Side-chain swaps in a minibinder for bacterial ribonuclease P protein

The target is the protein component of bacterial ribonuclease P.

Target sequence: MGLSPAKERFCFPKRLVIKKSREFNLVFRQGKRFGGCGFSLVFLENGYGFSRIGISVNRRIKGAVRRNRIKRIIRESFRLNRKIYPQCADLVFVVWPDFDLRSPAEITAAVAKINGFDPAEK

Starting binder: SERALLNEAYRLLDEFLRALEAGASKAEQDRFVDRMMELKRIARERGIDPEAFGRVHGQFERAVVLPANQ

Modelled complex:
């Protein structure tokens, strides 16, 4: 029996999350940074067979519901649209107070505009 | 005008880094974020080169995410 839509929506695999602060910080220190609309995306190749994601929501963004929704739509974009993301990289989203994207589709569109999956250094 | 705005952003960054070294409270740090977000808004309104402003914003972002005394 395949995964149900409800399980897919509520269960994001923990192995896809950057759990240790040292790993999170390493991506930010050594990764390539790209600016988006109200967010930045930083990524670093990781040597695994899959990509992982970390999300930093600036503390000026208030409200547990809003903060959790931002994390949810970013994770959903990543989970459902992996081919527009780097395949074997640790990815960190940094979300700023001017963030106004409201759906996984809007996140995907914004990331797709960030010079692709293999951005050459400009 | 672009040069003036970028110079202001770099002065703000330097001020922020010094405040972090001096042990700035979270409330003080939040005020720096508010100020940088205002400069970002102004830069966008004036059509400032996104790459040029992105460089100073990226350094500010690193200081927010990775405090200087980790």
């Amino acid at each position: 029996m395949g995964l149900s839509p409800a399980k897919e929506r509520f269960c994001f695999p923990k192995r896809l999350v950057i759990k240790k602060s040292r790993e999170f910080n390493l991506v930010f220190r050594q990764g390539k940074r790209f600016g988006g609309c109200g967010f930045s995306l930083v990524f670093l190749e990781n040597g695994y067979g899959f990509s992982r994601i970390g999300i930093s929501v600036n503390r000026r963004i208030k409200g547990a519901v809003r903060r959790n929704r931002i994390k949810r739509i970013i994770r959903e974009s990543f989970r459902l649209n992996r081919k527009i993301y780097p395949q074997c990289a640790d990815l960190v989203f940094v979300v700023w107070p001017d963030f106004d994207l409201r759906s996984p589709a809007e996140i995907t569109a914004a990331v797709a505009k960030i010079n692709g999956f293999d951005p050459a250094e400009k | 005008s672009e040069r003036a705005l970028l110079n202001e952003a770099y002065r703000l960054l330097d001020e922020f880094l010094r405040a972090l070294e001096a042990g700035a409270s979270k409330a003080e740090q939040d005020r720096f974020v508010d100020r940088m977000m205002e400069l970002k808004r102004i830069a966008r309104e004036r059509g400032i080169d996104p790459e040029a402003f992105g460089r100073v914003h990226g350094q500010f972002e690193r200081a927010v995410v990775l405090p200087a005394n980790q």

All structures and changes in binding described here are computed predictions, not measurements.

The first variant, Arg62Glu/Leu66Val, gives a large predicted loss against the starting baseline. Binder position 62, in helix 3, still lies against the target's Phe28, and position 66, in the following loop, still meets Asn25 and Phe28. With the partners unchanged, the cause could be the reversed charge, the shorter hydrophobic side chain, or both.

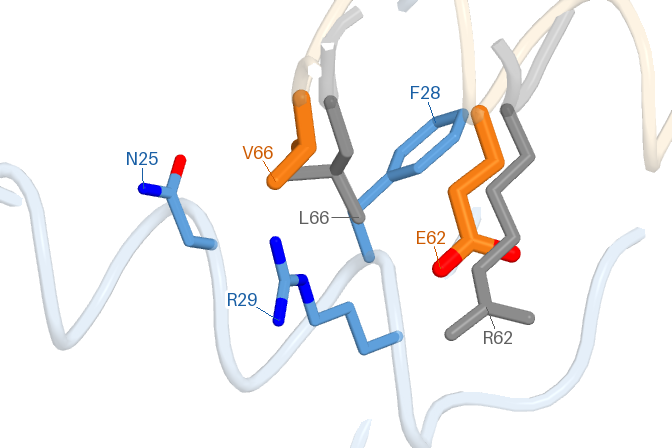
Arg62Glu/Leu66Val near the target's Asn25, Phe28 and Arg29, with old side chains gray, new ones orange and target residues blue. In every panel, a dashed line is a polar contact in that particular model; the text counts only contacts that most of the models share.

Glu61Asp is far inferior by the score. In helix 3, glutamate forms a salt bridge with the target's Arg33, hydrogen bonds to Ser40 and Trp96, and packs against Val94 and Trp96. Aspartate keeps the hydrogen bonds and that packing but loses Arg33, probably because it is one carbon shorter. Among other shifts, the binder's Lys40 loses its salt bridge to the target's Asp98.

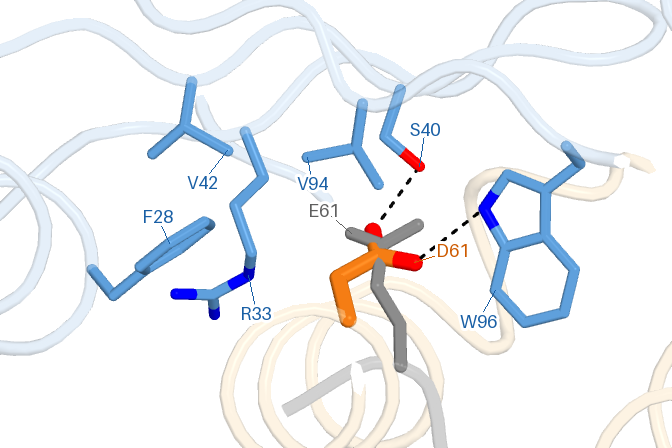
Glu61Asp among target residues including Arg33, Ser40 and Trp96.

Glu8Tyr/Arg18Ala brings a predicted loss. Both positions are in helix 1, with no stable target contact before or after. The binder's Arg62 even gains a hydrogen bond to the backbone of the target's Phe28, so the contacts don't explain this result.

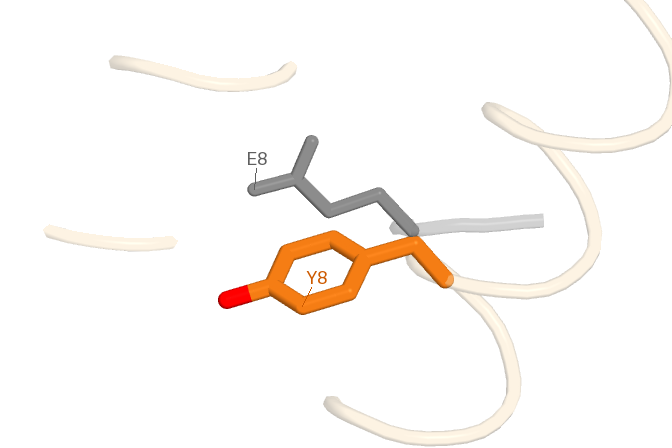
Glu8Tyr, with no target residue close enough to draw.

With Gly58Gln/Arg62Trp, the predicted loss is large. Both swaps are in helix 3. Glutamine rests on the target's Arg33, which glycine only grazed, and tryptophan takes over the contact with Phe28. The added bulk may crowd this face of the helix, but the contacts alone reveal no penalty.

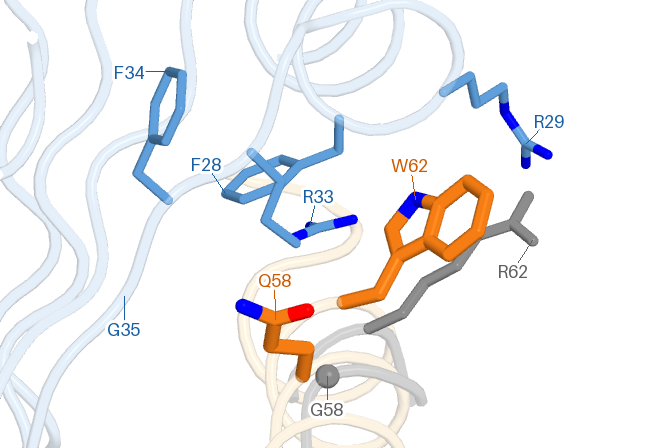
Gly58Gln/Arg62Trp near the target's Phe28, Arg29 and Arg33.

Glu61Arg/Arg62His scores as far inferior, and the binder has no reliably predicted placement. A positive charge replacing the acid that paired with the target's Arg33 is a plausible cause, though position 62, next to the target's Phe28, changes too.

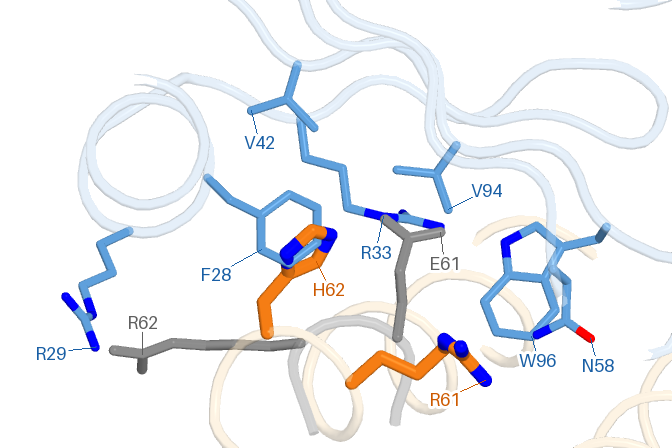
Glu61Arg/Arg62His laid onto the earlier design's pose, near the target's Phe28, Arg33 and Trp96.

For Lys26Tyr/Gln70Met, the result is a predicted loss. Tyrosine in helix 2 lies against the target's Arg59, as lysine did, while the new C-terminal methionine just brushes the target's Ser21. The binder's Val65 and Leu66 pick up packing with Ser56 and Phe24, respectively, so the loss has no evident source in the contacts.

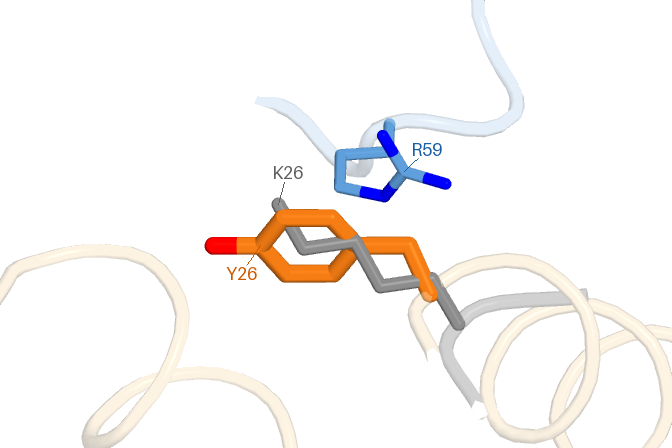
Lys26Tyr beside the target's Arg59.

Leu12Val/Phe53Trp is superior by the score and becomes the baseline. Neither position, in helices 1 and 3 respectively, holds a lasting target contact. The swaps might adjust how the binder's helices sit together, and neither can be credited alone. The binder's Arg62 gains a hydrogen bond to the target's Phe28 backbone, but that also appeared with Glu8Tyr/Arg18Ala, so it is not a sufficient explanation.

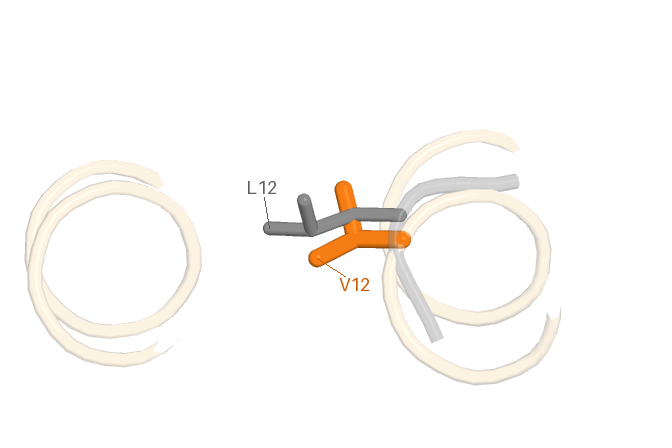
Leu12Val, with no target residue within drawing range.

Against this new baseline, Lys40Tyr/Glu61Gln shows a large predicted loss. How it would dock is uncertain. The swaps remove the charges that pair with the target's Asp98, from helix 2, and Arg33, from helix 3. Glutamine has glutamate's length, which hints that reach alone is not enough, but the Lys40 swap clouds that inference.

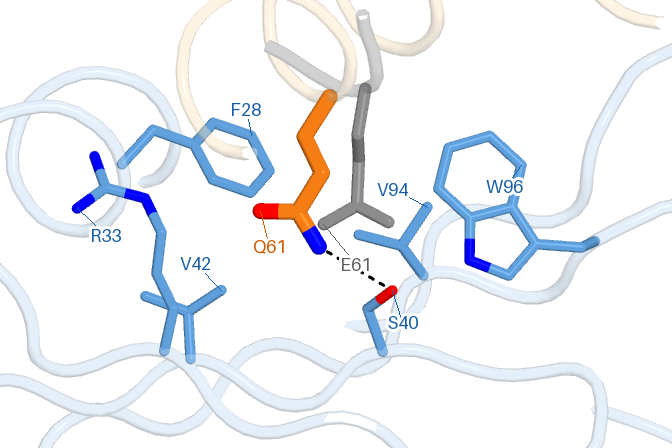
Glu61Gln near the target's Arg33, Ser40 and Trp96.

Ile48Val leaves the score essentially unchanged, and the baseline stays. The position is in the loop between helices 2 and 3, where neither side chain engages the target, so trimming one carbon seems to matter little.

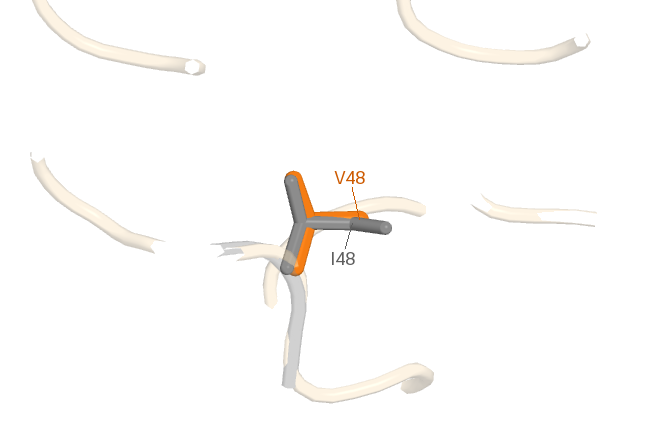
Ile48Val, with no target residue near enough to show.

Lys26Thr is about level by the score and is not carried forward. Threonine packs against the target's Arg59 just as lysine does, and the binder's Glu61 adds packing with Arg33. This spot in helix 2 apparently needs neither a long side chain nor a positive charge.

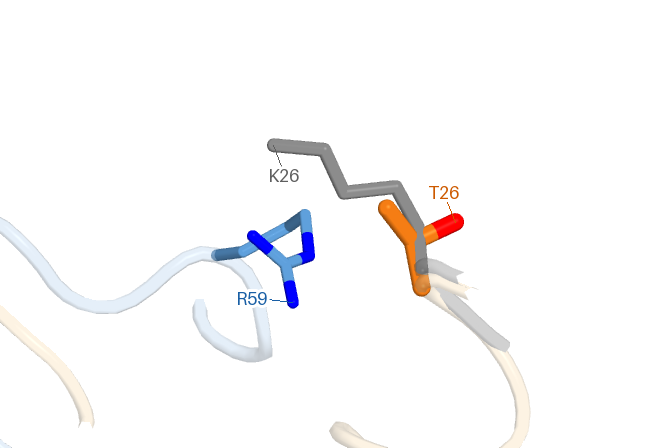
Lys26Thr next to the target's Arg59.

Glu61Ile produces a large predicted loss. Isoleucine nestles against the target's Phe28 and Trp96, but it cannot make the Arg33 salt bridge or the hydrogen bonds to Ser40 and Trp96. The binder's Arg62 also ends up near the like-charged Arg29 of the target, and its Lys40 parts from Asp98. Hydrophobic contact seems a poor substitute for the polar network.

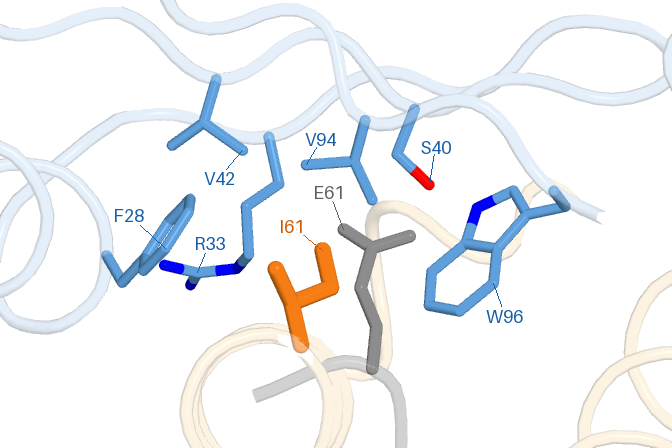
Glu61Ile among the target's Phe28, Arg33, Ser40 and Trp96.

Arg44Thr/Arg62Tyr is inferior by the score. Arg44, in helix 2, paired with the target's Asp98 in the starting design, but it has no persistent contact in this baseline, and neither does threonine. Tyrosine at 62 trades the hydrogen bond to the target's Phe28 backbone for packing on Phe28 and Arg29. That trade may be unfavorable, although the two swaps can't be separated.

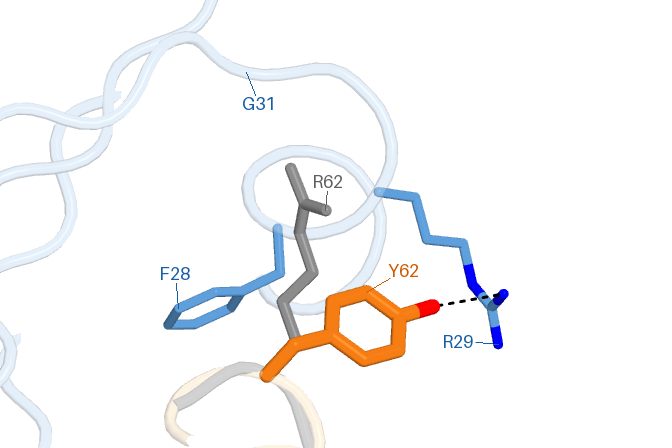
Arg62Tyr near the target's Phe28, Arg29 and Gly31.

A large predicted loss follows Asp34Ser/Glu61Phe, and no dependable binding pose emerges. Asp34, in helix 2, was paired with the target's Arg60, and Glu61 with Arg33. Removing both acids probably costs an anchor on each contacting helix, and the phenyl ring may also fit poorly.

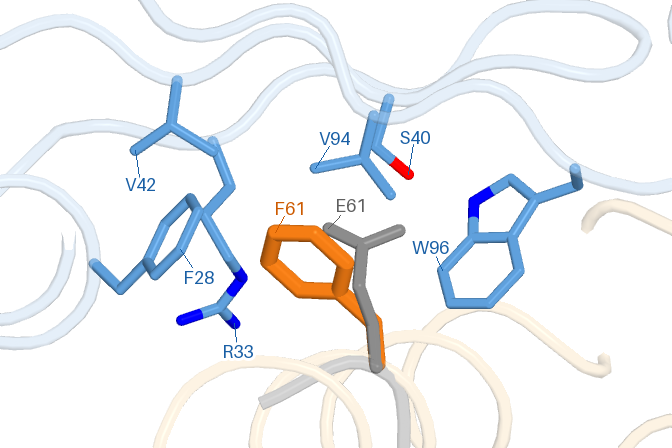
Glu61Phe near the target's Arg33, Val94 and Trp96.

His57Phe yields a predicted gain and joins Leu12Val/Phe53Trp in the baseline. Both the old and new rings pack from helix 3 against the target's Trp96. Since this is the only swap, the credit is its own, and the likely reason is that a larger, less polar ring suits the indole better.

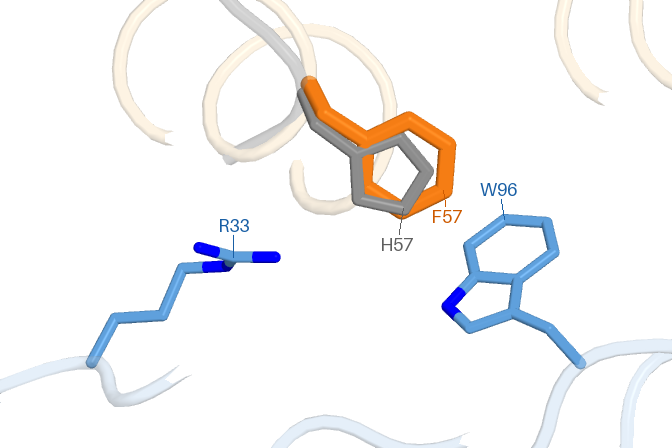
His57Phe beside the target's Trp96 and Arg33.

Glu61Val is far inferior to the updated baseline by the score. Valine touches the target's Arg33 and Trp96 but offers no charge or side-chain hydrogen bonds, which probably accounts for the drop. Over in helix 2, the binder's Asp30 also loses its salt bridge to the target's Arg60.

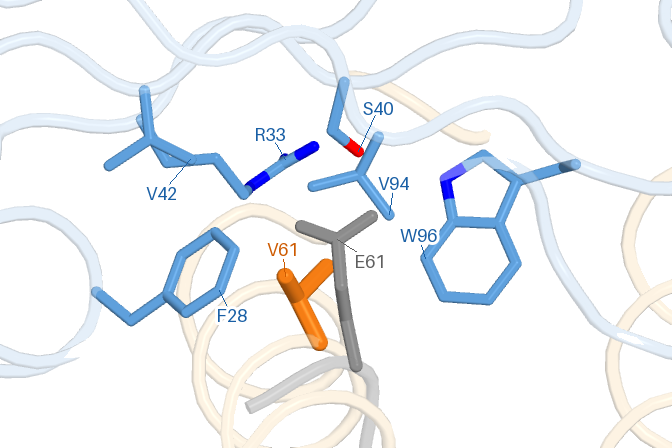
Glu61Val near the target's Arg33, Ser40 and Trp96.

Phe57Ile/Gly58Asp comes out as a predicted loss. Isoleucine gives up the target's Trp96 and only skims Arg33, while aspartate packs against Arg33 without forming a salt bridge. The binder's Glu51 does pair with Arg33, but its Val33 and Phe60 both leave Trp96, and Asp30 loses its bridge to Arg60. Poorer coverage of the tryptophan is a reasonable explanation, though either swap could be responsible.

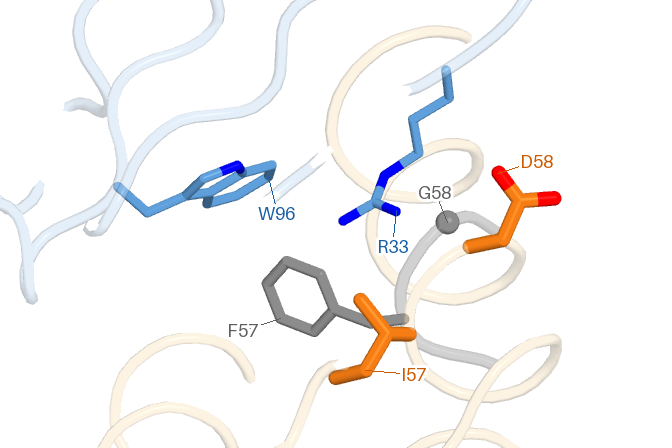
Phe57Ile/Gly58Asp near the target's Arg33 and Trp96.

With Glu61Ser, there is a large predicted loss. Serine keeps only packing against the target's Trp96, without glutamate's salt bridge or hydrogen bonds. The binder's Val33 also slips off Trp96, and its Glu51 comes close to the target's negatively charged Asp98. A small hydroxyl group seems unable to stand in for a long acid.

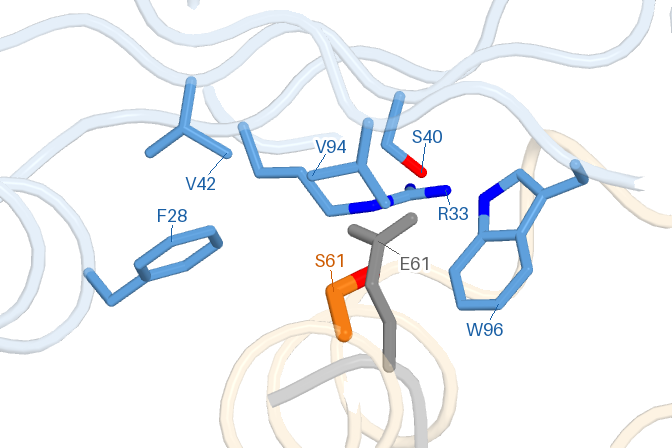
Glu61Ser among the target's Arg33, Ser40, Val94 and Trp96.

The best design overall carries Leu12Val/Phe53Trp/His57Phe. It is superior to the start by the score, and its interface is predicted with confidence.

Final binder: SERALLNEAYRVLDEFLRALEAGASKAEQDRFVDRMMELKRIARERGIDPEAWGRVFGQFERAVVLPANQ

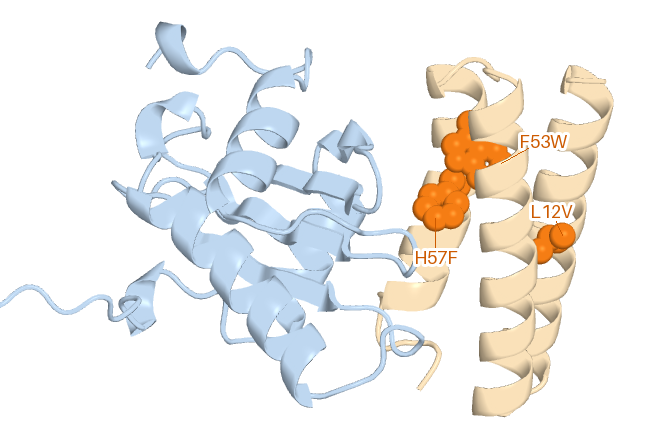
The final complex, with the target pale blue, the binder pale orange and side chains that differ from the start as orange spheres.

Above all, the predictions favor glutamate at binder position 61, where it links the target's Arg33, Ser40 and Trp96. Aspartate, isoleucine, valine and serine each lose the Arg33 salt bridge and bring a large predicted loss on their own, suggesting that both charge and length matter. The models also favor hydrophobic cover for the target's Trp96, supplied by the binder's Val33, Met37, Phe57, Phe60 and Val64, with phenylalanine preferred to histidine at 57. Beside this cluster, the binder's Val65 and Leu66 cover the target's Phe28.

On helix 2, the best model keeps Asp30 facing the target's Arg59 and Arg60, Asp34 facing Arg60, and Lys40 facing Asp98, although none of these is tested alone. Binder positions 26 and 48 tolerate threonine and valine, respectively. The predictions argue for avoiding any replacement of Glu61, and more tentatively for keeping Arg62 and Gly58, since every variant that changes either one is inferior by the score, though always alongside a second swap.